Side-chain changes in a minibinder designed against a NifU N-terminal domain protein

The target is the NIF system FeS cluster assembly NifU N-terminal domain-containing protein from Alphaproteobacteria.

Target sequence: MLDDIYNRRILELAADIPRLGRLEGPDASATAHSRLCGSTVTVDLALGPDDTVTDFAHEVRACALGQASSSLMARHVVGTSAEDLRRLREAVRSMLKEGAAAPDGRWADFAVLEPVRDFRARHASTLLTFDAVVDALDQIAAKRQAA

Starting sequence of the 91-residue minibinder: GKKEKEKLFYRQLRQLKNLLPKVTNPSIKEKAEWEIESFAKMIEDAISLNGSDEFYDYVEWRGENSLSFLFYVLQEKDGLTYEQVEEIANQ

Folding the sequences together gives this model.
Amino acid sequence: MLDDIYNRRILELAADIPRLGRLEGPDASATAHSRLCGSTVTVDLALGPDDTVTDFAHEVRACALGQASSSLMARHVVGTSAEDLRRLREAVRSMLKEGAAAPDGRWADFAVLEPVRDFRARHASTLLTFDAVVDALDQIAAKRQAA
Amino acid sequence: GKKEKEKLFYRQLRQLKNLLPKVTNPSIKEKAEWEIESFAKMIEDAISLNGSDEFYDYVEWRGENSLSFLFYVLQEKDGLTYEQVEEIANQ
């Protein structure tokens, strides 16, 4: 039943997603959507004045890979700077799409997604949470620049 | 071919529907319900819109992914053996 990309860790992450729900009064909300499968991830972010995430919640309607990606994001996002989150999204995207090295150090958990690299049709659902987080960060940055 | 994959899709859908009632965690069950409904709609879209081979491959993968997840959950969260899960799926 399991294939090459469904290691035990992916299934564990998908079965135990932290921070499900919505924030009351977030600084921004964003939804990422996969046209291929109809999956959606909606994130709510609260960002401190130093551009570090102070709170996070999300609603996840995705396959197990999207659920696992969202689970990883939720475990790491609070306490992370906007700049580091943008770099994280790019690191995961390039790992999947360009064969770049998997994230390491504090981001080593995200290396569990590396096998998805070989399954192009599955990249979009895997990236939804990262896309939604960056979208929310862009919204906050735009509001702060306009002020 | 596509006809063989369609037979597989409906078998996967039946297996998912057989397993879903055994899931006890409400949050997991709600997400699984959405996933199964989404999968059923993707099957209908593949057939009614004469979907591409790439889309058929994706639908097959969604079925496999959903089954792998429910097999895991039922074993790890609900205490069933692999054989018990397999038996339920194939009823």

Structures and outcomes alike are computed rather than measured, with each effect drawn from a comparison of predicted interfaces.

In the first trial, Y72D, in helix 3 of the binder, is predicted to bind more loosely than the starting design. Neither sequence can be placed on the target with confidence, so contacts cannot explain the cost of exchanging an aromatic ring for a short acid. The starting design remains the reference, the best design so far, on which each change is made.

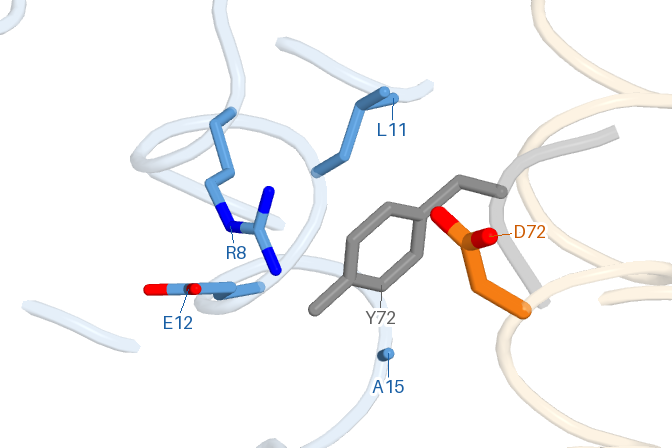
Y72D near target R8, L11, E12 and A15, with the old side chain gray, the new one orange and target residues blue. Throughout, dashed lines are the polar contacts of just the one model drawn; a bond that most other predictions lack is treated as absent in the text.

N65D, also in helix 3, is computed to be strongly affinity-enhancing. The previously uncertain complex now has a defined arrangement, in which binder D65 lies against target Y6, C63 and A64 and hydrogen-bonds to Y6 and the A64 backbone. A carboxylate is a good acceptor for both a tyrosine hydroxyl and a backbone amide, and it plausibly anchors the helix here. N65D is carried forward.

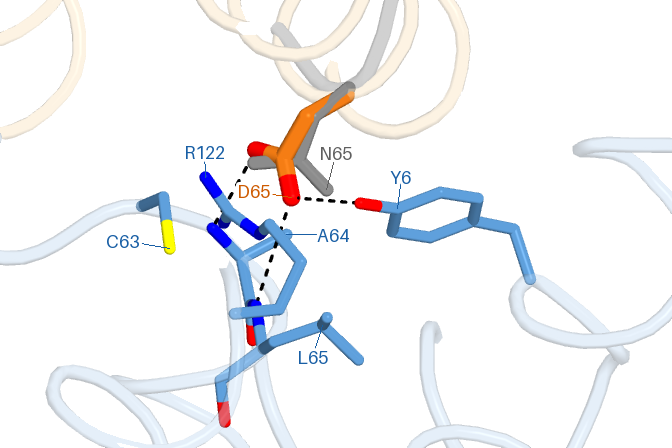
N65D with target Y6, C63, A64, L65 and R122.

Should V73L be made in helix 3, recognition of the target is expected to deteriorate sharply. Valine only grazes target A15, whereas leucine rests against it. Elsewhere, however, binder K31, W61 and D65 lose their packing with target I17, L2 and C63, respectively. The longer side chain may shift the binder, improving one contact at the expense of others, and valine is retained.

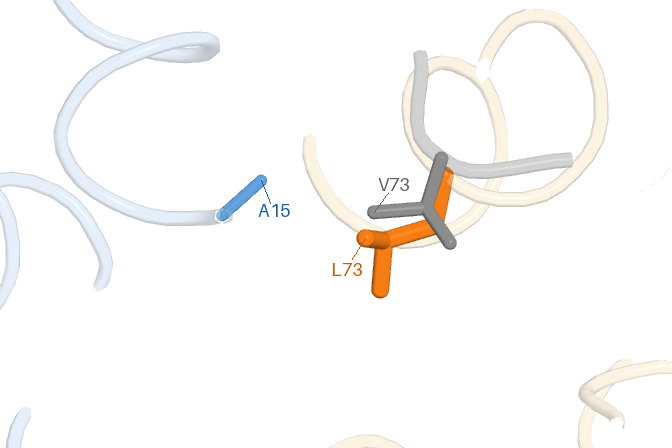
V73L beside target A15.

If F69S is introduced into helix 3, predicted binding weakens greatly. The phenylalanine ring covers a nonpolar patch formed by target L11, A14, A15 and A64, while serine scarcely reaches L11 and A64. Binder E35 gains a hydrogen bond to target Q67, but packing with target L2, L20 and C63 is lost at other binder positions. A small polar group probably cannot fill the space over these alanines, and the change is dropped.

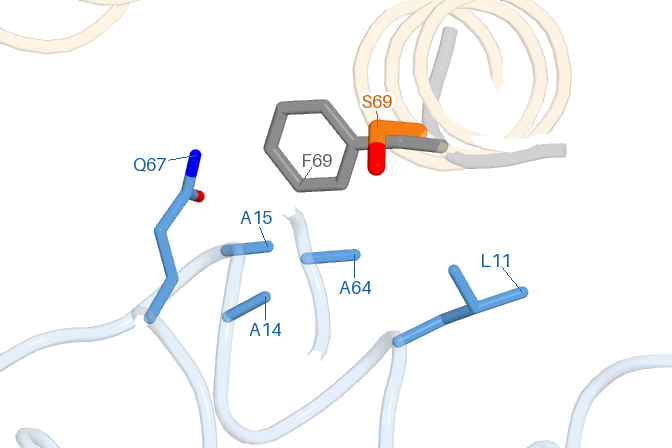
F69S with target L11, A14, A15, A64 and Q67.

Y72K amounts to a large loss in predicted binding. In the reference, the tyrosine lies along target L11, E12 and A15; with lysine, the binder no longer has a reliable placement. Although lysine might in principle pair with target E12, this result and that of Y72D suggest that the site suits a broad ring better than a charge of either sign. Tyrosine stays.

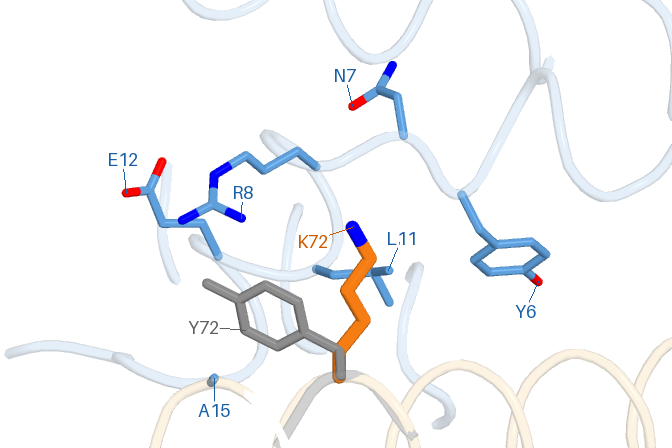
Y72K laid onto the earlier design's pose, with target Y6, N7, R8, L11, E12 and A15.

The D65E variant is modelled as a looser binder than the reference. Glutamate preserves the aspartate's interactions with target Y6, C63 and A64, and adds a hydrogen bond to the target L65 backbone and a salt bridge to target R122. These local gains do not explain the outcome. Binder Y58 does lose contact with target C37, so the extra methylene may disturb the fit nearby. Aspartate is kept.

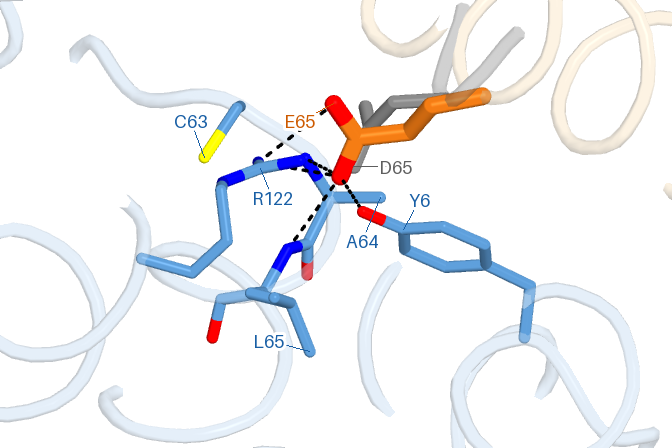
D65E with target Y6, C63, A64, L65 and R122.

For K31R, in helix 2, the predicted effect is a large enhancement of affinity. Lysine rests against target I17 and L20. Arginine keeps the I17 contact, lies against target Q67, and hydrogen-bonds to Q67 and to the backbone of target A14 and A15. Binder E35 also gains a hydrogen bond to target Q67, while binder F69 leaves target L11. The guanidinium group can donate hydrogen bonds in several directions, which probably suits the exposed carbonyls at the end of this target helix. The reference becomes K31R+N65D.

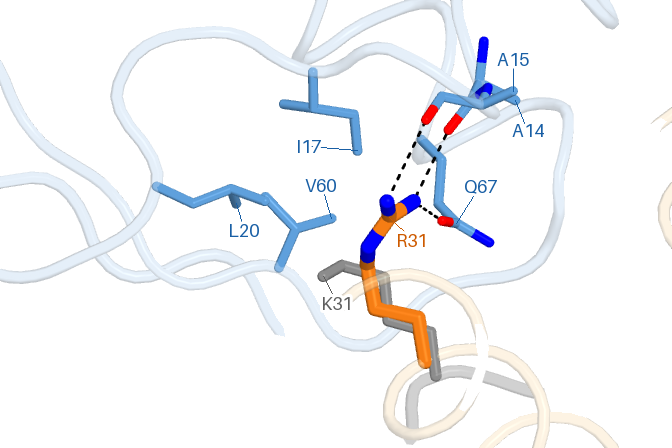
K31R with target A14, A15, I17, L20, V60 and Q67.

Should M42L be made in helix 2, predicted recognition continues essentially unaltered. Methionine lies against target C37, whereas the shorter, branched leucine only brushes target L36 and C37. Close packing at this position appears to contribute little, and the reference keeps methionine.

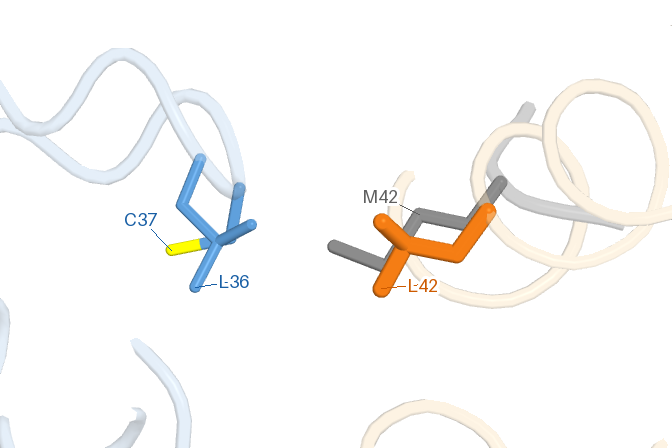
M42L beside target L36 and C37.

If Y72M is introduced, binding is expected to weaken considerably. Tyrosine in the current reference spans target R8, L11, E12 and A15, of which methionine retains only L11. Binder E35 and D65 also lose packing with target C63, as does binder W61 with target Y6. Since an uncharged replacement fares poorly too, the likely common cause at position 72 is removal of the broad, rigid tyrosine ring. The change is discarded.

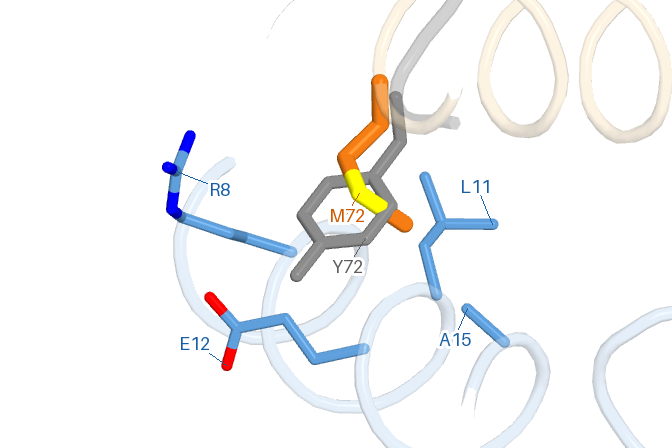
Y72M with target R8, L11, E12 and A15.

R62I, in helix 3, counts as a major setback for modelled binding. Arginine lies against target C63, while isoleucine makes only a glancing contact with target R122. Binder R31 loses its hydrogen bond to the target A15 backbone, binder W61 its hydrogen bond to target Y6, and binder E35 its packing with target C63. The long, flexible arginine may support a fit that a β-branched residue cannot, and it is retained.

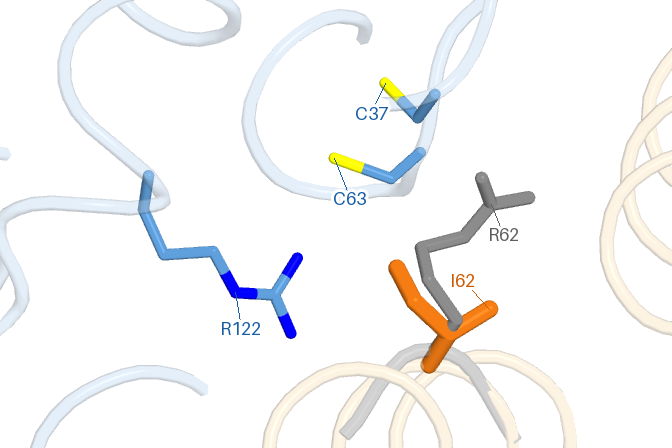
R62I with target C37, C63 and R122.

With E35M, in helix 2, the binder is predicted to hold the target more tightly than the reference does. Glutamate contacts target C63 and hydrogen-bonds to target Q67. Methionine gives up that bond but extends the packing across target C63 and A64, while binder D65 loses a hydrogen bond that it makes to the target L65 backbone in the reference. A flexible nonpolar chain probably suits these small residues better than a carboxylate, which is costly to remove from water. The reference becomes K31R+E35M+N65D.

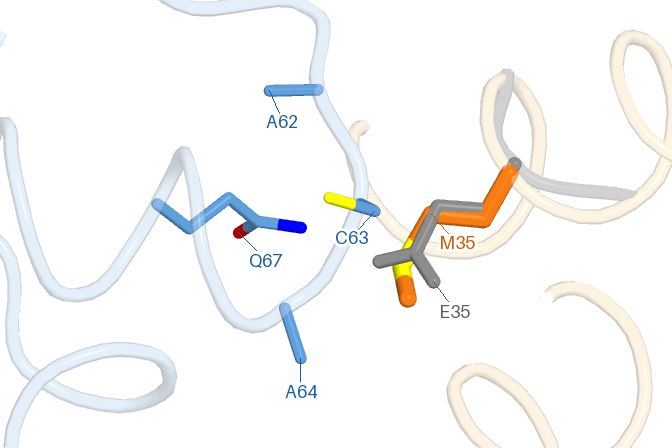
E35M with target A62, C63, A64 and Q67.

I28V, in helix 2, is computed to be affinity-neutral. Both side chains merely skim target A15. Binder R31 loses its hydrogen bond to the backbone of that alanine, and binder K77 its salt bridge to target D16, which suggests that neither interaction is indispensable. The change is not adopted.

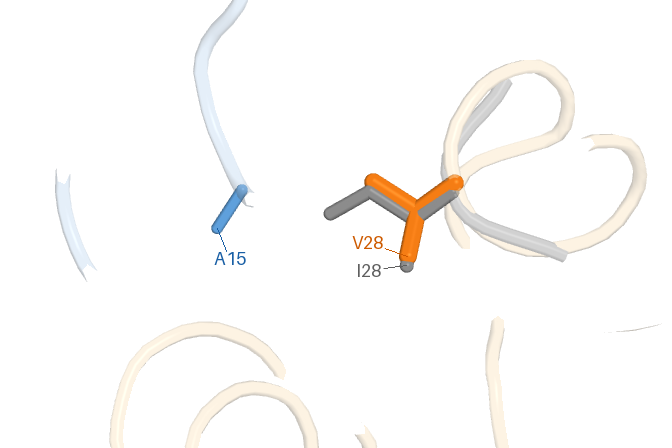
I28V beside target A15.

Should F55N be made in helix 3, recognition is expected to remain much as it is. Phenylalanine leans on target L36, and asparagine has no persistent contact with the target. Unlike the rings at binder positions 69 and 72, this one seems dispensable, although the reference keeps it.

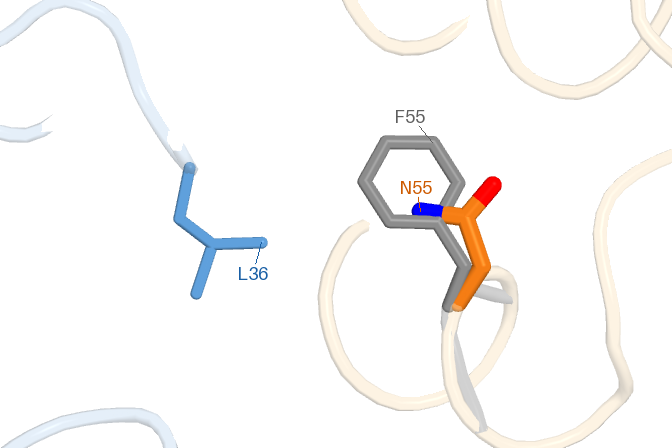
F55N beside target L36.

If S38M is introduced into helix 2, predicted binding stays about the same. The serine's hydrogen bond to the target C37 backbone gives way to methionine packing against target G38. Binder R62 meanwhile gains contact with target C37 and hydrogen-bonds to its backbone, which may compensate. Serine remains in the reference.

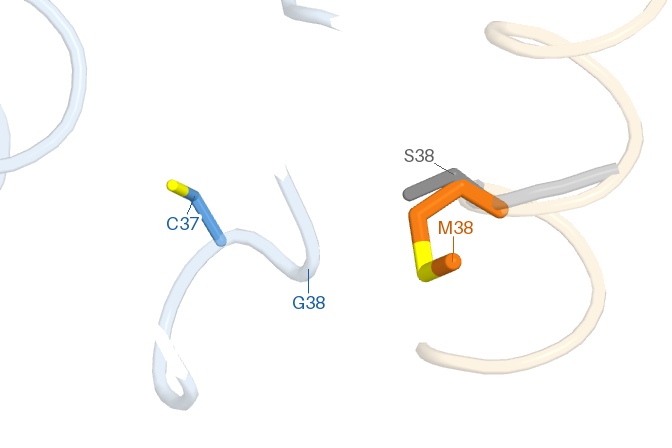
S38M with target C37 and G38.

S68K, in helix 3, can be called neutral for modelled binding. Serine sits against target L11, whereas lysine lies along target Y6 and forms a salt bridge with target D3. An ion pair so near the target's N terminus may be too exposed to water to bring a net gain. The reference is unchanged.

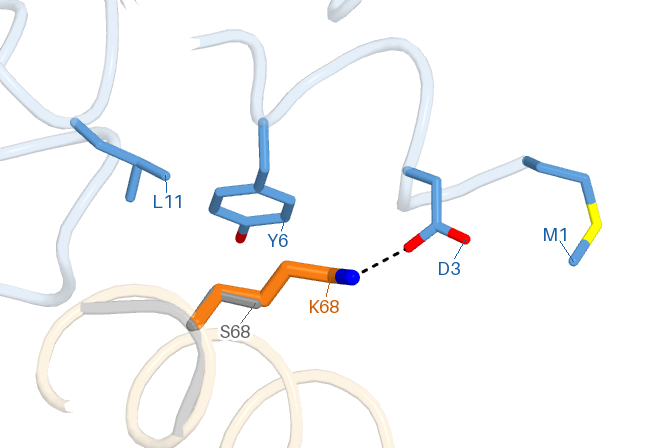
S68K with target M1, D3, Y6 and L11.

S27G, in helix 2, is predicted to bind on a par with the reference. Serine makes only marginal contact with target L20, and glycine makes no lasting contact at all. The position appears peripheral to the interface, and the change is not carried forward.

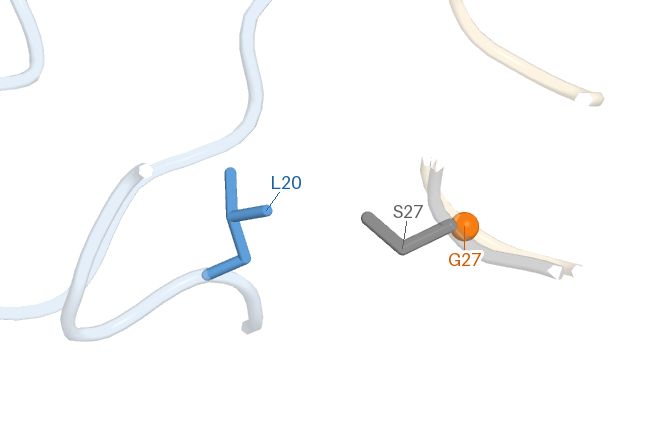
S27G beside target L20.

M35Y is computed to be affinity-reducing. In place of the methionine's packing against target C63 and A64, tyrosine only grazes target A62 and Q67. Binder R31 loses its packing with target Q67, and binder F69 regains target L11 but leaves target A64. Taken with E35M, this suggests that the site prefers a slender nonpolar chain to either a charge or a rigid ring. Methionine stays.

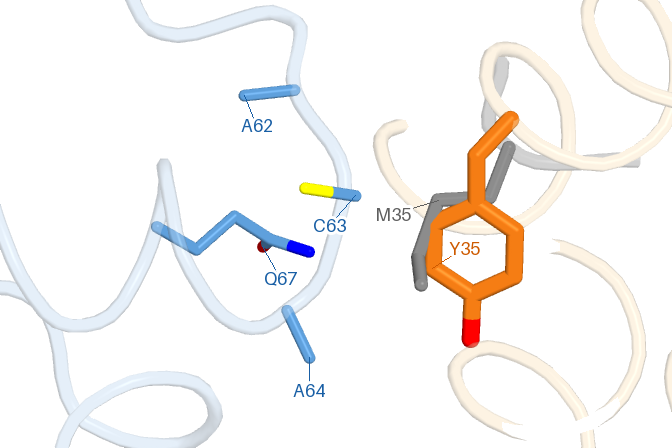
M35Y with target A62, C63, A64 and Q67.

Should E64W be made in helix 3, predicted recognition is largely unaffected. Glutamate and tryptophan both rest against target L2, and the large indole finds no additional partner. This contact seems insensitive to side-chain size and charge, and the reference stands.

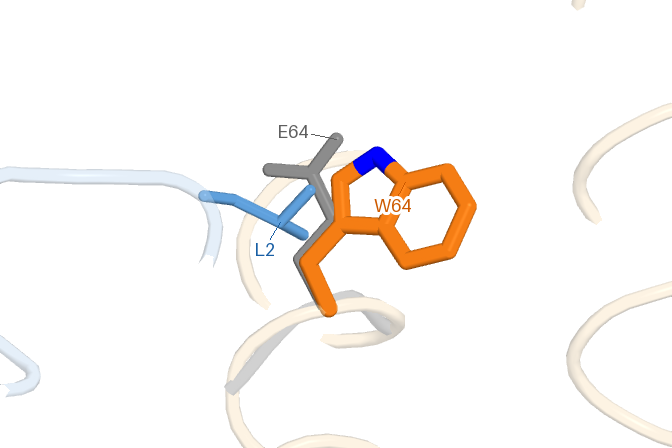
E64W beside target L2.

The best design overall is K31R+E35M+N65D, which has a confidently modelled interface and is predicted to bind far better than the starting design.

Final sequence: GKKEKEKLFYRQLRQLKNLLPKVTNPSIKERAEWMIESFAKMIEDAISLNGSDEFYDYVEWRGEDSLSFLFYVLQEKDGLTYEQVEEIANQ

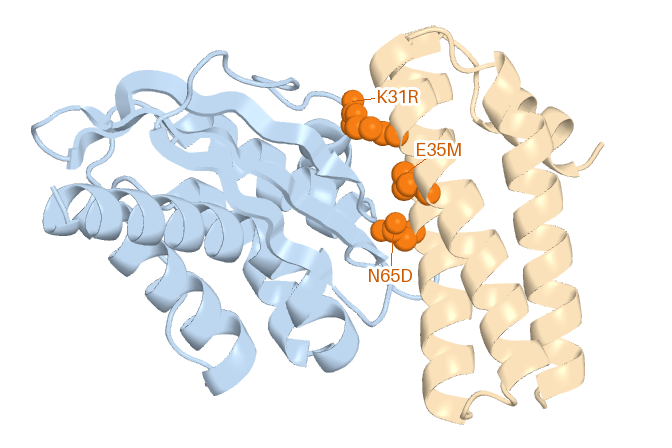
The whole final complex, with the target pale blue, the binder pale orange and the side chains changed by K31R+E35M+N65D as orange spheres.

The predictions favor a binder whose helices 2 and 3 combine hydrogen bonds to the target backbone with closely fitted nonpolar packing. The preferred polar anchors are aspartate at position 65, which engages target Y6 and the A64 backbone and outperforms both asparagine and glutamate, and arginine at 31, which engages target Q67 and the backbone of A14 and A15. For packing, the predictions favor methionine at 35 against target C63 and A64, phenylalanine at 69 over target A14, A15 and A64, and tyrosine at 72 along the target helix from R8 to A15. They also favor keeping arginine at 62, beside target C63, and the compact valine at 73.

The substitutions to avoid, on the same computed evidence, are those that remove the ring at 69 or 72, lengthen the side chain at 65 or 73, or place tyrosine at 35 or isoleucine at 62. Binder positions 27, 28, 38, 42, 55, 64 and 68 each tolerate the one change tried, without benefit. An added salt bridge or a closer local contact is not sufficient in itself, and the predictions favor side chains that suit their own site while preserving the fit around target A15, C63 and A64.